Biochemist: The target is a NUDIX hydrolase from Streptomyces, with this sequence: MLWTGVSALFTDARGRVLLERVDYRPHCLLPGGAVEAGEPPSAAIAREVREELGLDRVFTHVLALEWVPPTLPGLDGTGFPGEHLYVYEGGTLSPADLAAVVLPPREVTGLVWARPEELGAYMVASDVPRVRAALAARGAGGPVVLEGGRPPGGAGKRGGHTDT

The starting design is an 85-residue minibinder: DDYELFVDEDGNKVLRFRDDDGNLIDAVIVERDGKTYLVFKDEDGEVLSANRVTDEDITQLAAMVLEGITDLEAMKELFAENAPQ

Folding the sequences together gives this model.
């Protein structure tokens, strides 16, 4: 069964991306989680952000939608079925927002703010293209679509042939 | 000019940043008996200063860290001068 996930792209006033440290993986993640049965994605991300950051936010704008394949490097044999992942616009965190953050008692152990050019120091390599595409989609007329971190194969080019 | 936020073993919210000299500083926000205190610590956990603060002071601290205005001696002076009675 394919998973549906939601995440939120927040930046600070200097354009750094909000990431979460978690106690179950060595790499950081965007705020977010799984969509529950009967739950719209916009409600799921609002719920996850309230749980993880203690902030009440409304999410209406998708920056990126990605098909995340089940065969990601390092995930083989884990039973991960793949995922349709929404990246919502979170906006800019103000100083007042930062002061108001409340972290949950477990799972999320801290928050870091990563410069876009340094995302690879914090996140697994496969997550970096998604976050950068979401950042680039800000101010565009609609979401960017990704399959395994790349534009869909039918987007005017055939699978990587010219890359070699 | 990176910073992070976490909760310490005592349940205190910590804003960790580098000061203008590159030293790693913890700004520990301690709630006790309905009062809020801002405690600056070095990376060894040694207390560098402690002052009673308001919610507005915590927002000001956040703004200074976000903007990279992190001269520790100036910050210590500011929050000592702002301390409520």
């Amino acid at each position: 069964m394919l998973w549906t996930g939601v995440s939120a792209l927040f930046t600070d006033a200097r354009g750094r991306v909000l990431l979460e440290r978690v106690d179950y993986r060595p790499h950081c993640l965007l705020p977010g989680g799984a969509v529950e049965a009967g739950e719209p994605p916009s409600a799921a991300i609002a719920r996850e952000v309230r749980e993880e950051l203690g902030l009440d936010r409304v999410f209406t704008h998708v920056l990126a939608l990605e098909w995340v394949p089940p065969t990601l490097p390092g995930l083989d044999g884990t039973g991960f079925p793949g995922e349709h992942l929404y990246v919502y616009e979170g906006g800019t965190l103000s100083p007042a927002d930062l002061a108001a953050v409340v972290l949950p008692p477990r799972e999320v152990t801290g928050l870091v703010w990563a410069r876009p050019e340094e995302l690879g120091a914090y996140m697994v390599a496969s997550d970096v293209p998604r976050v950068r595409a979401a950042l680039a989609a800000r101010g565009a007329g609609g979401p960017v679509v990704l399959e395994g971190g790349r534009p869909p194969g039918g987007a005017g080019k055939r699978g990587g042939h010219t890359d070699t | 000019d990176d910073y992070e936020l976490f909760v310490d073993e005592d349940g205190n919210k910590v804003l960790r940043f580098r000061d203008d000299d590159g030293n790693l500083i913890d700004a520990v926000i301690v709630e006790r008996d309905g009062k809020t205190y801002l405690v600056f610590k070095d990376e060894d956990g040694e207390v560098l200063s402690a002052n009673r603060v308001t919610d507005e002071d915590i927002t000001q601290l956040a703004a200074m860290v976000l903007e990279g205005i992190t001269d520790l001696e100036a910050m210590k002076e500011l929050f000592a001068e702002n301390a409520p009675q």

Where does it sit on the target?

Structural biologist: On a largely nonpolar patch including the target's Pro95, Leu98, Val101, Leu111 and Trp113, with arginines around the edge. The binder's first strand pairs with the target's backbone at Leu111, and its first helix lies over the target's Pro95. Every structure and outcome we discuss is a model's prediction rather than an experimental finding.

Biochemist: Each round is compared with the reference, meaning the best design so far. In which direction does arginine in place of the binder's Leu66 push binding?

Structural biologist: Sharply downward, the prediction says. Leu66, on the first helix, rests against the target's Asp12, Pro95 and Leu98, while its backbone hydrogen-bonds to Arg16. With arginine, no reliable pose emerges. I infer that a long, charged side chain suits this mostly greasy spot poorly, even with an aspartate nearby.

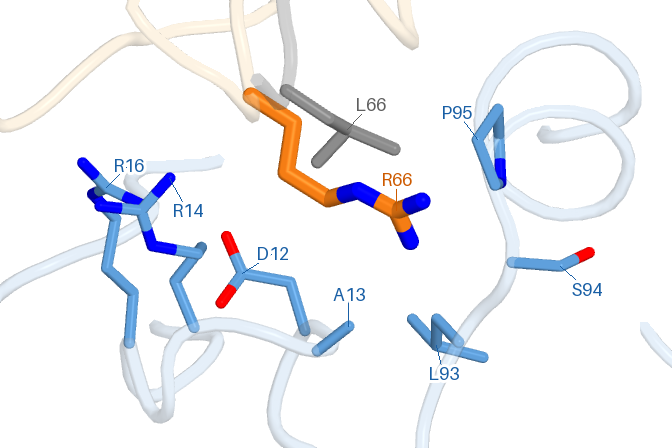
Arginine (orange) in place of Leu66 (gray), with target residues in blue, including Asp12, Arg16 and Pro95. In every panel, a dashed line is a polar contact in that particular model; only those that persist from model to model count as bonds in the text.

Biochemist: My colleague thinks arginine in place of Glu67 binds more poorly than the reference. Is that true?

Structural biologist: Yes, predicted binding is far weaker. Glu67, on the same helix, only grazes the target's Ala13 and Arg14, and arginine finds no lasting partner. Those contacts explain little, though turning a negative charge positive beside Arg14 may bring repulsion.

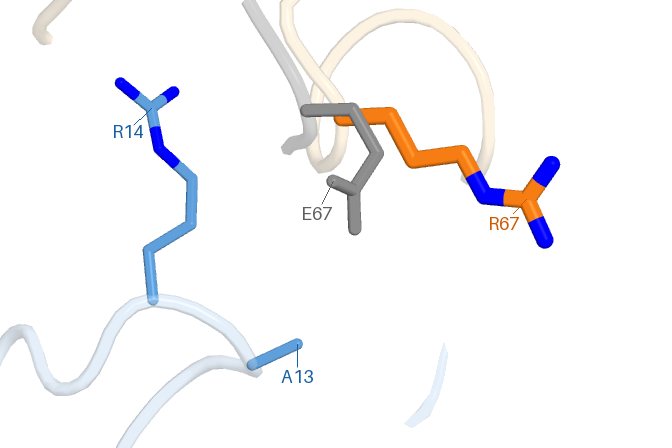
Arginine in place of Glu67, near the target's Ala13 and Arg14.

Biochemist: Does isoleucine in place of Thr59 cost us anything in binding?

Structural biologist: No, it gains predicted binding and becomes the reference. Either side chain reaches from the helix to the target's Pro95 and Ala96. Isoleucine keeps threonine's branched shape but is all hydrocarbon, which probably suits those nonpolar partners better. The binder's Leu5 also picks up the target's Leu98.

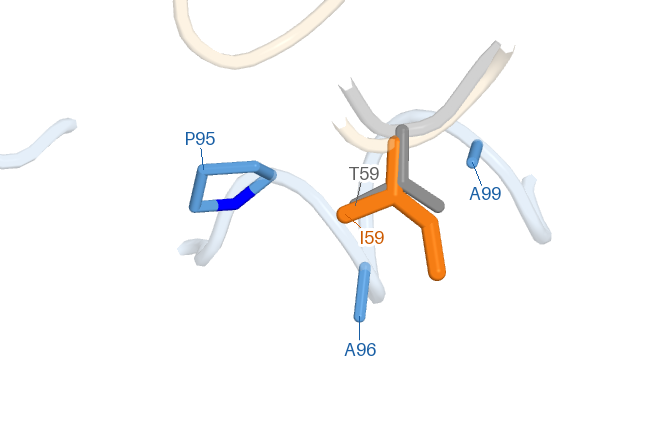
Isoleucine in place of Thr59, with the target's Pro95, Ala96 and Ala99.

Biochemist: Which way does leucine in place of Ala63 move binding?

Structural biologist: Steeply downward in the model. Both residues touch the target's Pro95, so the extra bulk finds no new partner. Elsewhere, the binder's Asp2 trades its salt bridge with the target's Arg115 for a hydrogen bond to Tyr122, and the binder's Glu67 gains a backbone hydrogen bond to Arg14. Leucine may be nudging the binder out of its seat.

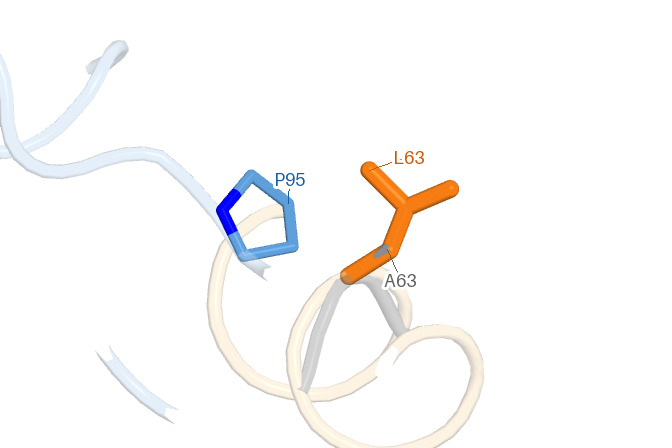
Leucine in place of Ala63, beside the target's Pro95.

Biochemist: With Ile59 now present, my colleague expects arginine in place of Leu66 to weaken binding. Do you agree?

Structural biologist: Yes, the computed loss is again large. Leucine's contacts with the target's Asp12, Pro95 and Leu98 give way to a complex that cannot be placed with confidence. The improvement at position 59 apparently cannot offset a charge here.

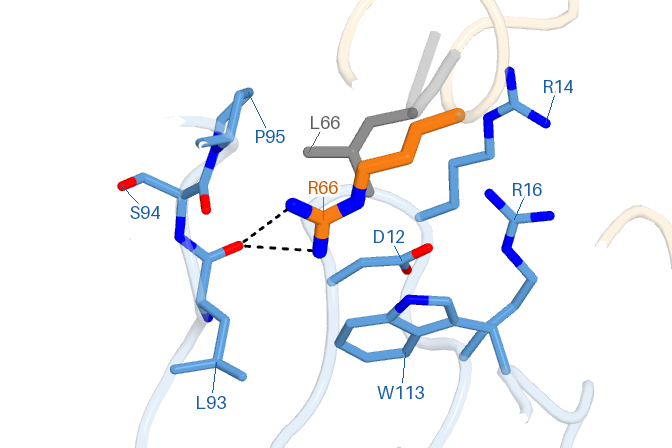
Arginine in place of Leu66, among the target's Asp12, Arg16, Pro95 and Trp113.

Biochemist: Is there a price for leucine in place of Lys13?

Structural biologist: Yes, a heavy one in predicted binding. From the binder's second strand, Lys13 hydrogen-bonds to the target's backbone at Ala99 and Val101, where a helix ends. Exposed carbonyl oxygens at helix ends welcome a positive donor. Leucine's side chain cannot donate, which may be why the variant has no dependable pose.

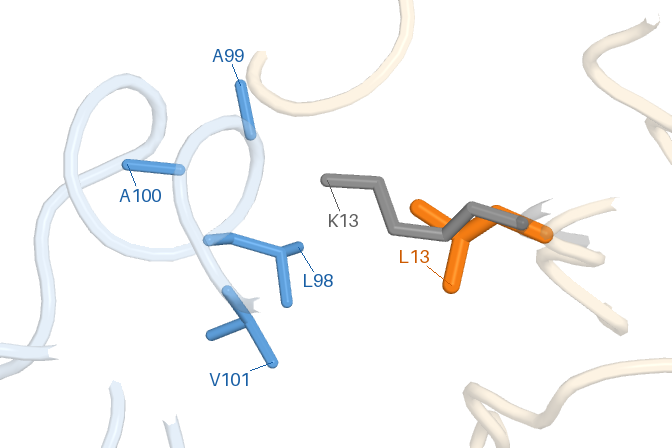
Leucine in place of Lys13, with the target's Leu98, Ala99, Ala100 and Val101.

Biochemist: Where does isoleucine in place of Leu5 take binding?

Structural biologist: Far downward, as modelled. Leu5, on the first strand, nestles among the target's Leu98, Val101, Leu103, Leu111 and Trp113, and makes the backbone pairing with Leu111. Isoleucine leaves the binder's placement uncertain. It is similarly greasy but branches closer to the backbone, so I suspect this pocket is selective about shape.

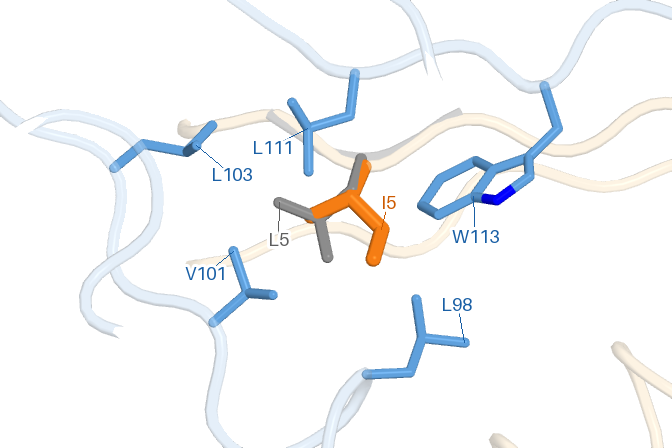
Isoleucine in place of Leu5, among the target's Leu98, Val101, Leu103, Leu111 and Trp113.

Biochemist: Take tryptophan in place of Asp1 together with tyrosine in place of Ala63. Is my colleague justified in expecting poorer binding?

Structural biologist: Yes, the pair is predicted to bind less well. In the reference, Asp1 on the terminal loop makes a salt bridge with the target's Arg14 and a backbone hydrogen bond to Arg16, whereas tryptophan merely brushes Arg16. Tyr63 still meets the target's Pro95. The binder's Glu67 gains a backbone hydrogen bond to Arg14, and its Leu5 loses Leu98. Neither swap can be blamed alone.

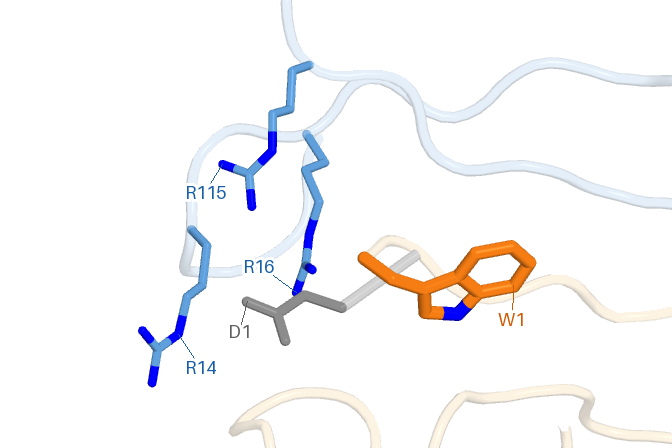
Tryptophan in place of Asp1, near the target's Arg14, Arg16 and Arg115.

Biochemist: Do we give up any binding with proline in place of Ala63?

Structural biologist: Yes, a great deal in the prediction. Alanine sits against the target's Pro95, while the proline variant has no trustworthy pose. Proline lacks the backbone amide hydrogen a helix relies on, so it plausibly distorts this one.

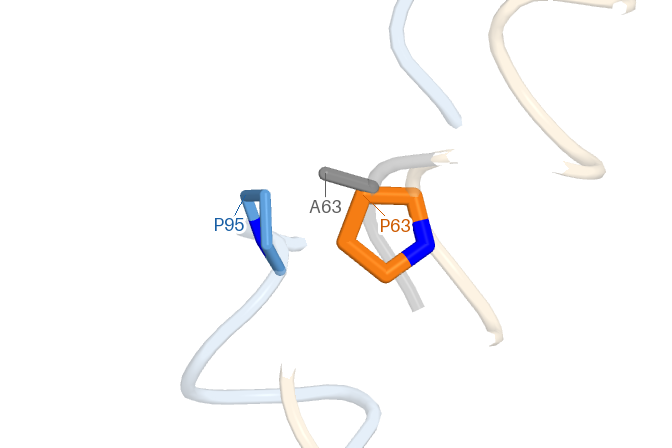
Proline in place of Ala63, beside the target's Pro95.

Biochemist: In which direction does methionine in place of Ile59 shift binding?

Structural biologist: The computed shift is strongly downward. Methionine keeps the target's Ala96 but loses Pro95, and a new hydrogen bond from the binder's Asp2 to Tyr122 does not compensate. Threonine and isoleucine both cover Pro95, suggesting that a compact, branched side chain fits best.

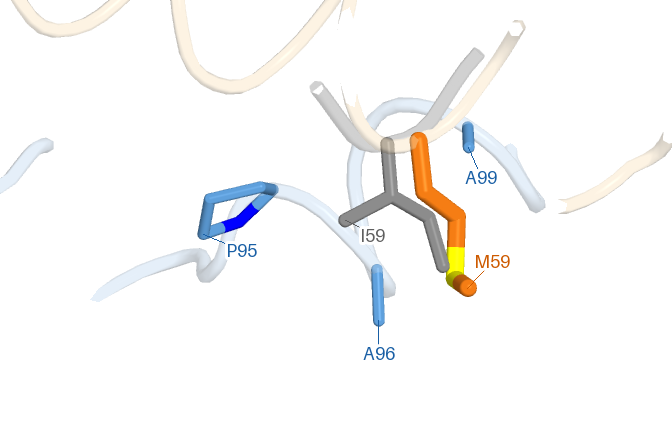
Methionine in place of Ile59, with the target's Pro95, Ala96 and Ala99.

Biochemist: My colleague suspects that serine in place of Asp1 weakens binding. Does it?

Structural biologist: No, it is predicted to bind more strongly, so Ser1 joins Ile59 in the reference. Aspartate's links to the target's Arg14 and Arg16 give way to a hydrogen bond to Trp113's backbone and another from serine's own backbone to Tyr122. The binder's Asp2 now leans on the target's Arg16, forms a salt bridge with it and escapes the like charge of Glu118, although the binder's Leu66 loses Leu98. The benefit may lie in this resettling of the whole terminus.

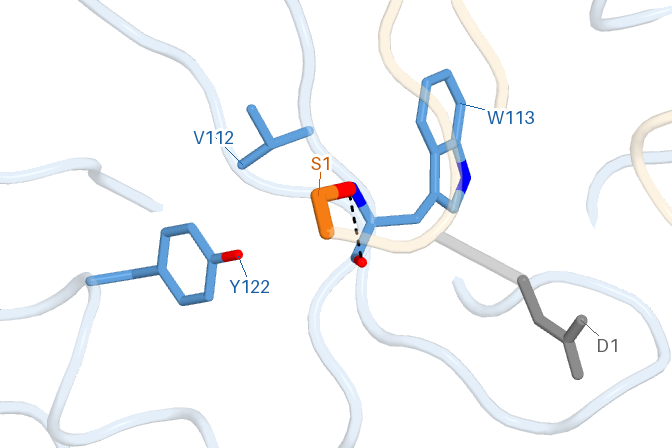
Serine in place of Asp1, with the earlier binder overlaid on the variant's pose by the target's Val112, Trp113 and Tyr122.

Biochemist: Does valine in place of Ser1 cost us anything?

Structural biologist: Yes, modelled binding falls. Valine lies against the target's Tyr122 but makes neither of serine's hydrogen bonds. That nonpolar contact seems a poor exchange here.

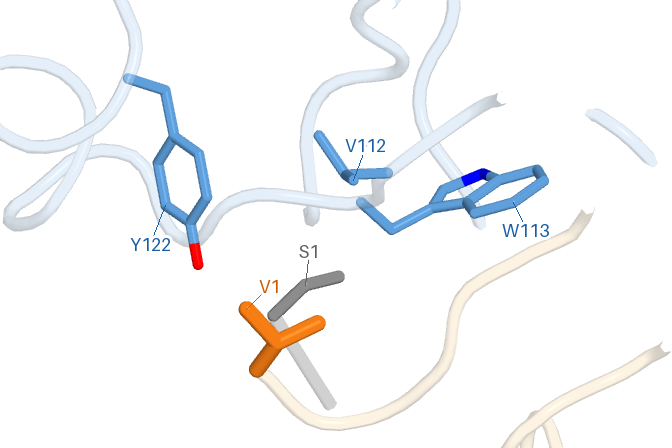
Valine in place of Ser1, by the target's Val112, Trp113 and Tyr122.

Biochemist: Which way does tyrosine in place of Ser1 push binding?

Structural biologist: Downward, by prediction. Tyrosine rests on the target's Tyr122 and keeps the backbone hydrogen bond to it, but loses the bond to Trp113. The binder's Leu66 regains Leu98 while its Leu5 loses Val101, so the cause may extend beyond the terminus.

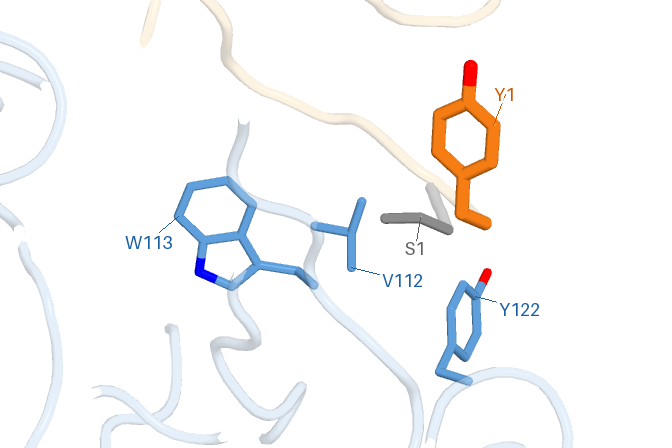
Tyrosine in place of Ser1, by the target's Val112, Trp113 and Tyr122.

Biochemist: Consider leucine in place of Asp57 with methionine in place of Leu66. Is binding poorer, as my colleague thinks?

Structural biologist: No, computed binding is stronger, and both swaps enter the reference. Met66 keeps the backbone hydrogen bond to the target's Arg16 and the contact with Pro95, leaves Asp12, and reaches Ser94 and Leu98. The binder's Leu15 now meets Leu98 too. Position 57, also on the helix, has no persistent target contact before or after. Flexible, nonpolar methionine may follow this surface better, but no variant separates the two swaps.

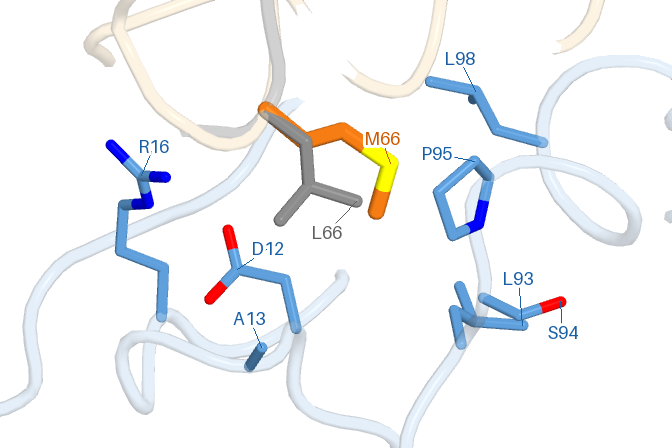
Methionine in place of Leu66, among the target's Asp12, Arg16, Ser94, Pro95 and Leu98.

Biochemist: Is any binding lost with glutamate in place of Leu5 and leucine in place of Ile59?

Structural biologist: Yes, the predicted loss is severe, and no convincing pose remains. In the reference, Leu5 lies among the target's Val101, Leu111 and Trp113, and Ile59 covers Pro95 and Ala96. Burying a charge at position 5 is probably costly, but the altered branching at 59 could contribute too.

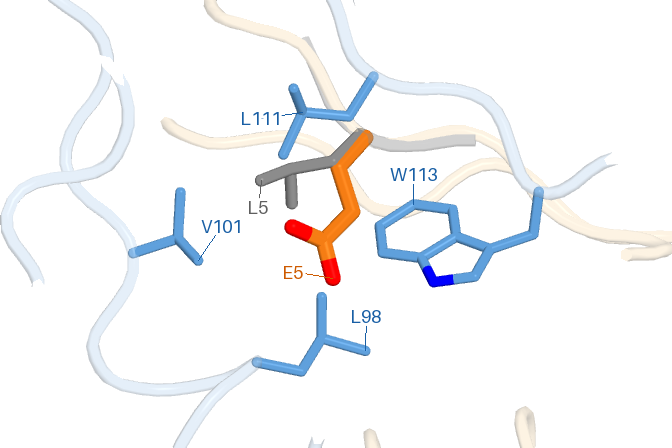
Glutamate in place of Leu5, with the variant overlaid on the earlier pose among the target's Leu98, Val101, Leu111 and Trp113.

Biochemist: Where do threonine in place of Glu4 and isoleucine in place of Phe6 send binding?

Structural biologist: Nowhere much in the model, so the reference stands. On the first strand, Thr4 keeps glutamate's contact with the target's Val112 but drops the salt bridge to Arg21. Phe6 only skims the target's Leu103, Thr109 and Gly110, and isoleucine skims the latter two. The binder's Lys13 adds a hydrogen bond to Leu98's backbone. Both positions look tolerant, unless opposing effects cancel.

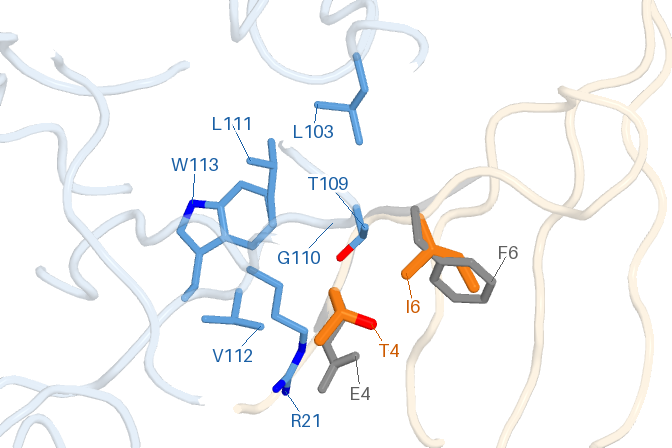
Threonine in place of Glu4 and isoleucine in place of Phe6, with the target's Arg21, Leu103, Thr109, Gly110 and Val112.

Biochemist: My colleague believes methionine in place of Ser1 binds more poorly. What is your view?

Structural biologist: No, predicted binding is comparable, and serine stays. In this reference, Ser1 touches the target's Val112 and Tyr122 besides hydrogen-bonding to Trp113 and Tyr122, while methionine hardly reaches Tyr122. The contacts do not explain the tie, and lost hydrogen bonds alone cannot account for the valine and tyrosine results.

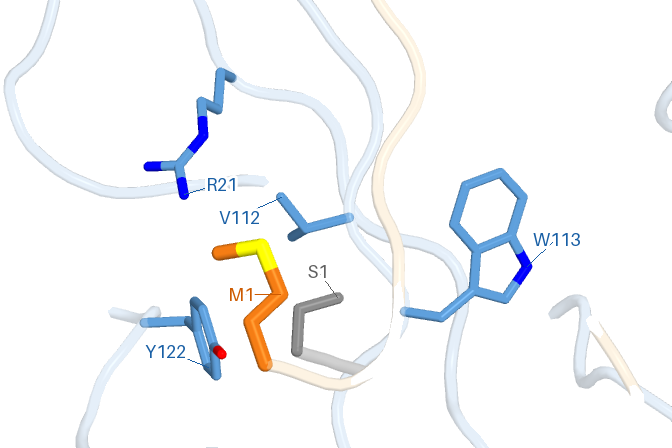
Methionine in place of Ser1, with the target's Arg21, Val112, Trp113 and Tyr122.

Biochemist: Which design ranks highest overall?

Structural biologist: The one carrying Ser1, Leu57, Ile59 and Met66. Its interface is confidently modelled, and it is predicted to bind far better than the start: SDYELFVDEDGNKVLRFRDDDGNLIDAVIVERDGKTYLVFKDEDGEVLSANRVTDELIIQLAAMVMEGITDLEAMKELFAENAPQ

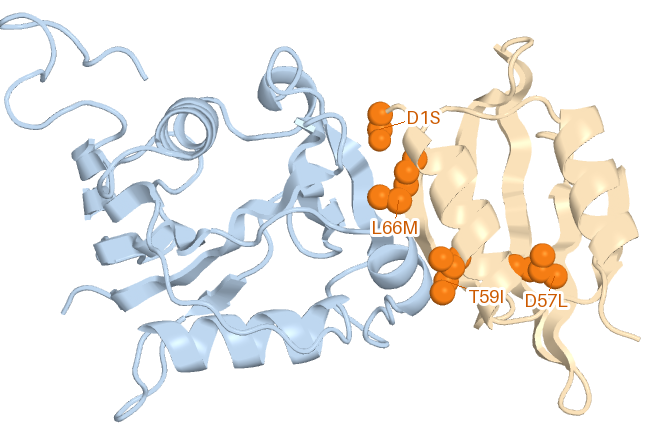
The whole final complex, with the target pale blue, the binder pale orange and side chains that differ from the start as orange spheres.

Biochemist: So what does this target want from a binder?

Structural biologist: The predictions favor a paired strand and a closely seated nonpolar helix. On the strand, they favor leucine at 5, filling the pocket by the target's Val101, Leu111 and Trp113. Nearby, the binder's Asp2 and Tyr3 engage the target's Arg16, though neither is varied. Lysine is favored at 13, donating hydrogen bonds to the target's backbone. Serine does well at 1, with methionine comparable, and positions 4 and 6 appear to allow some freedom.

On the helix, they favor isoleucine at 59, little alanine at 63, and methionine or leucine at 66, all around the target's Pro95. They also favor keeping Glu67, which forms a salt bridge with the target's Arg14 in the final model. They argue against arginine at 66 or 67, bulk or proline at 63, methionine at 59, leucine at 13, valine or tyrosine at 1, and isoleucine or, probably, a charge at 5.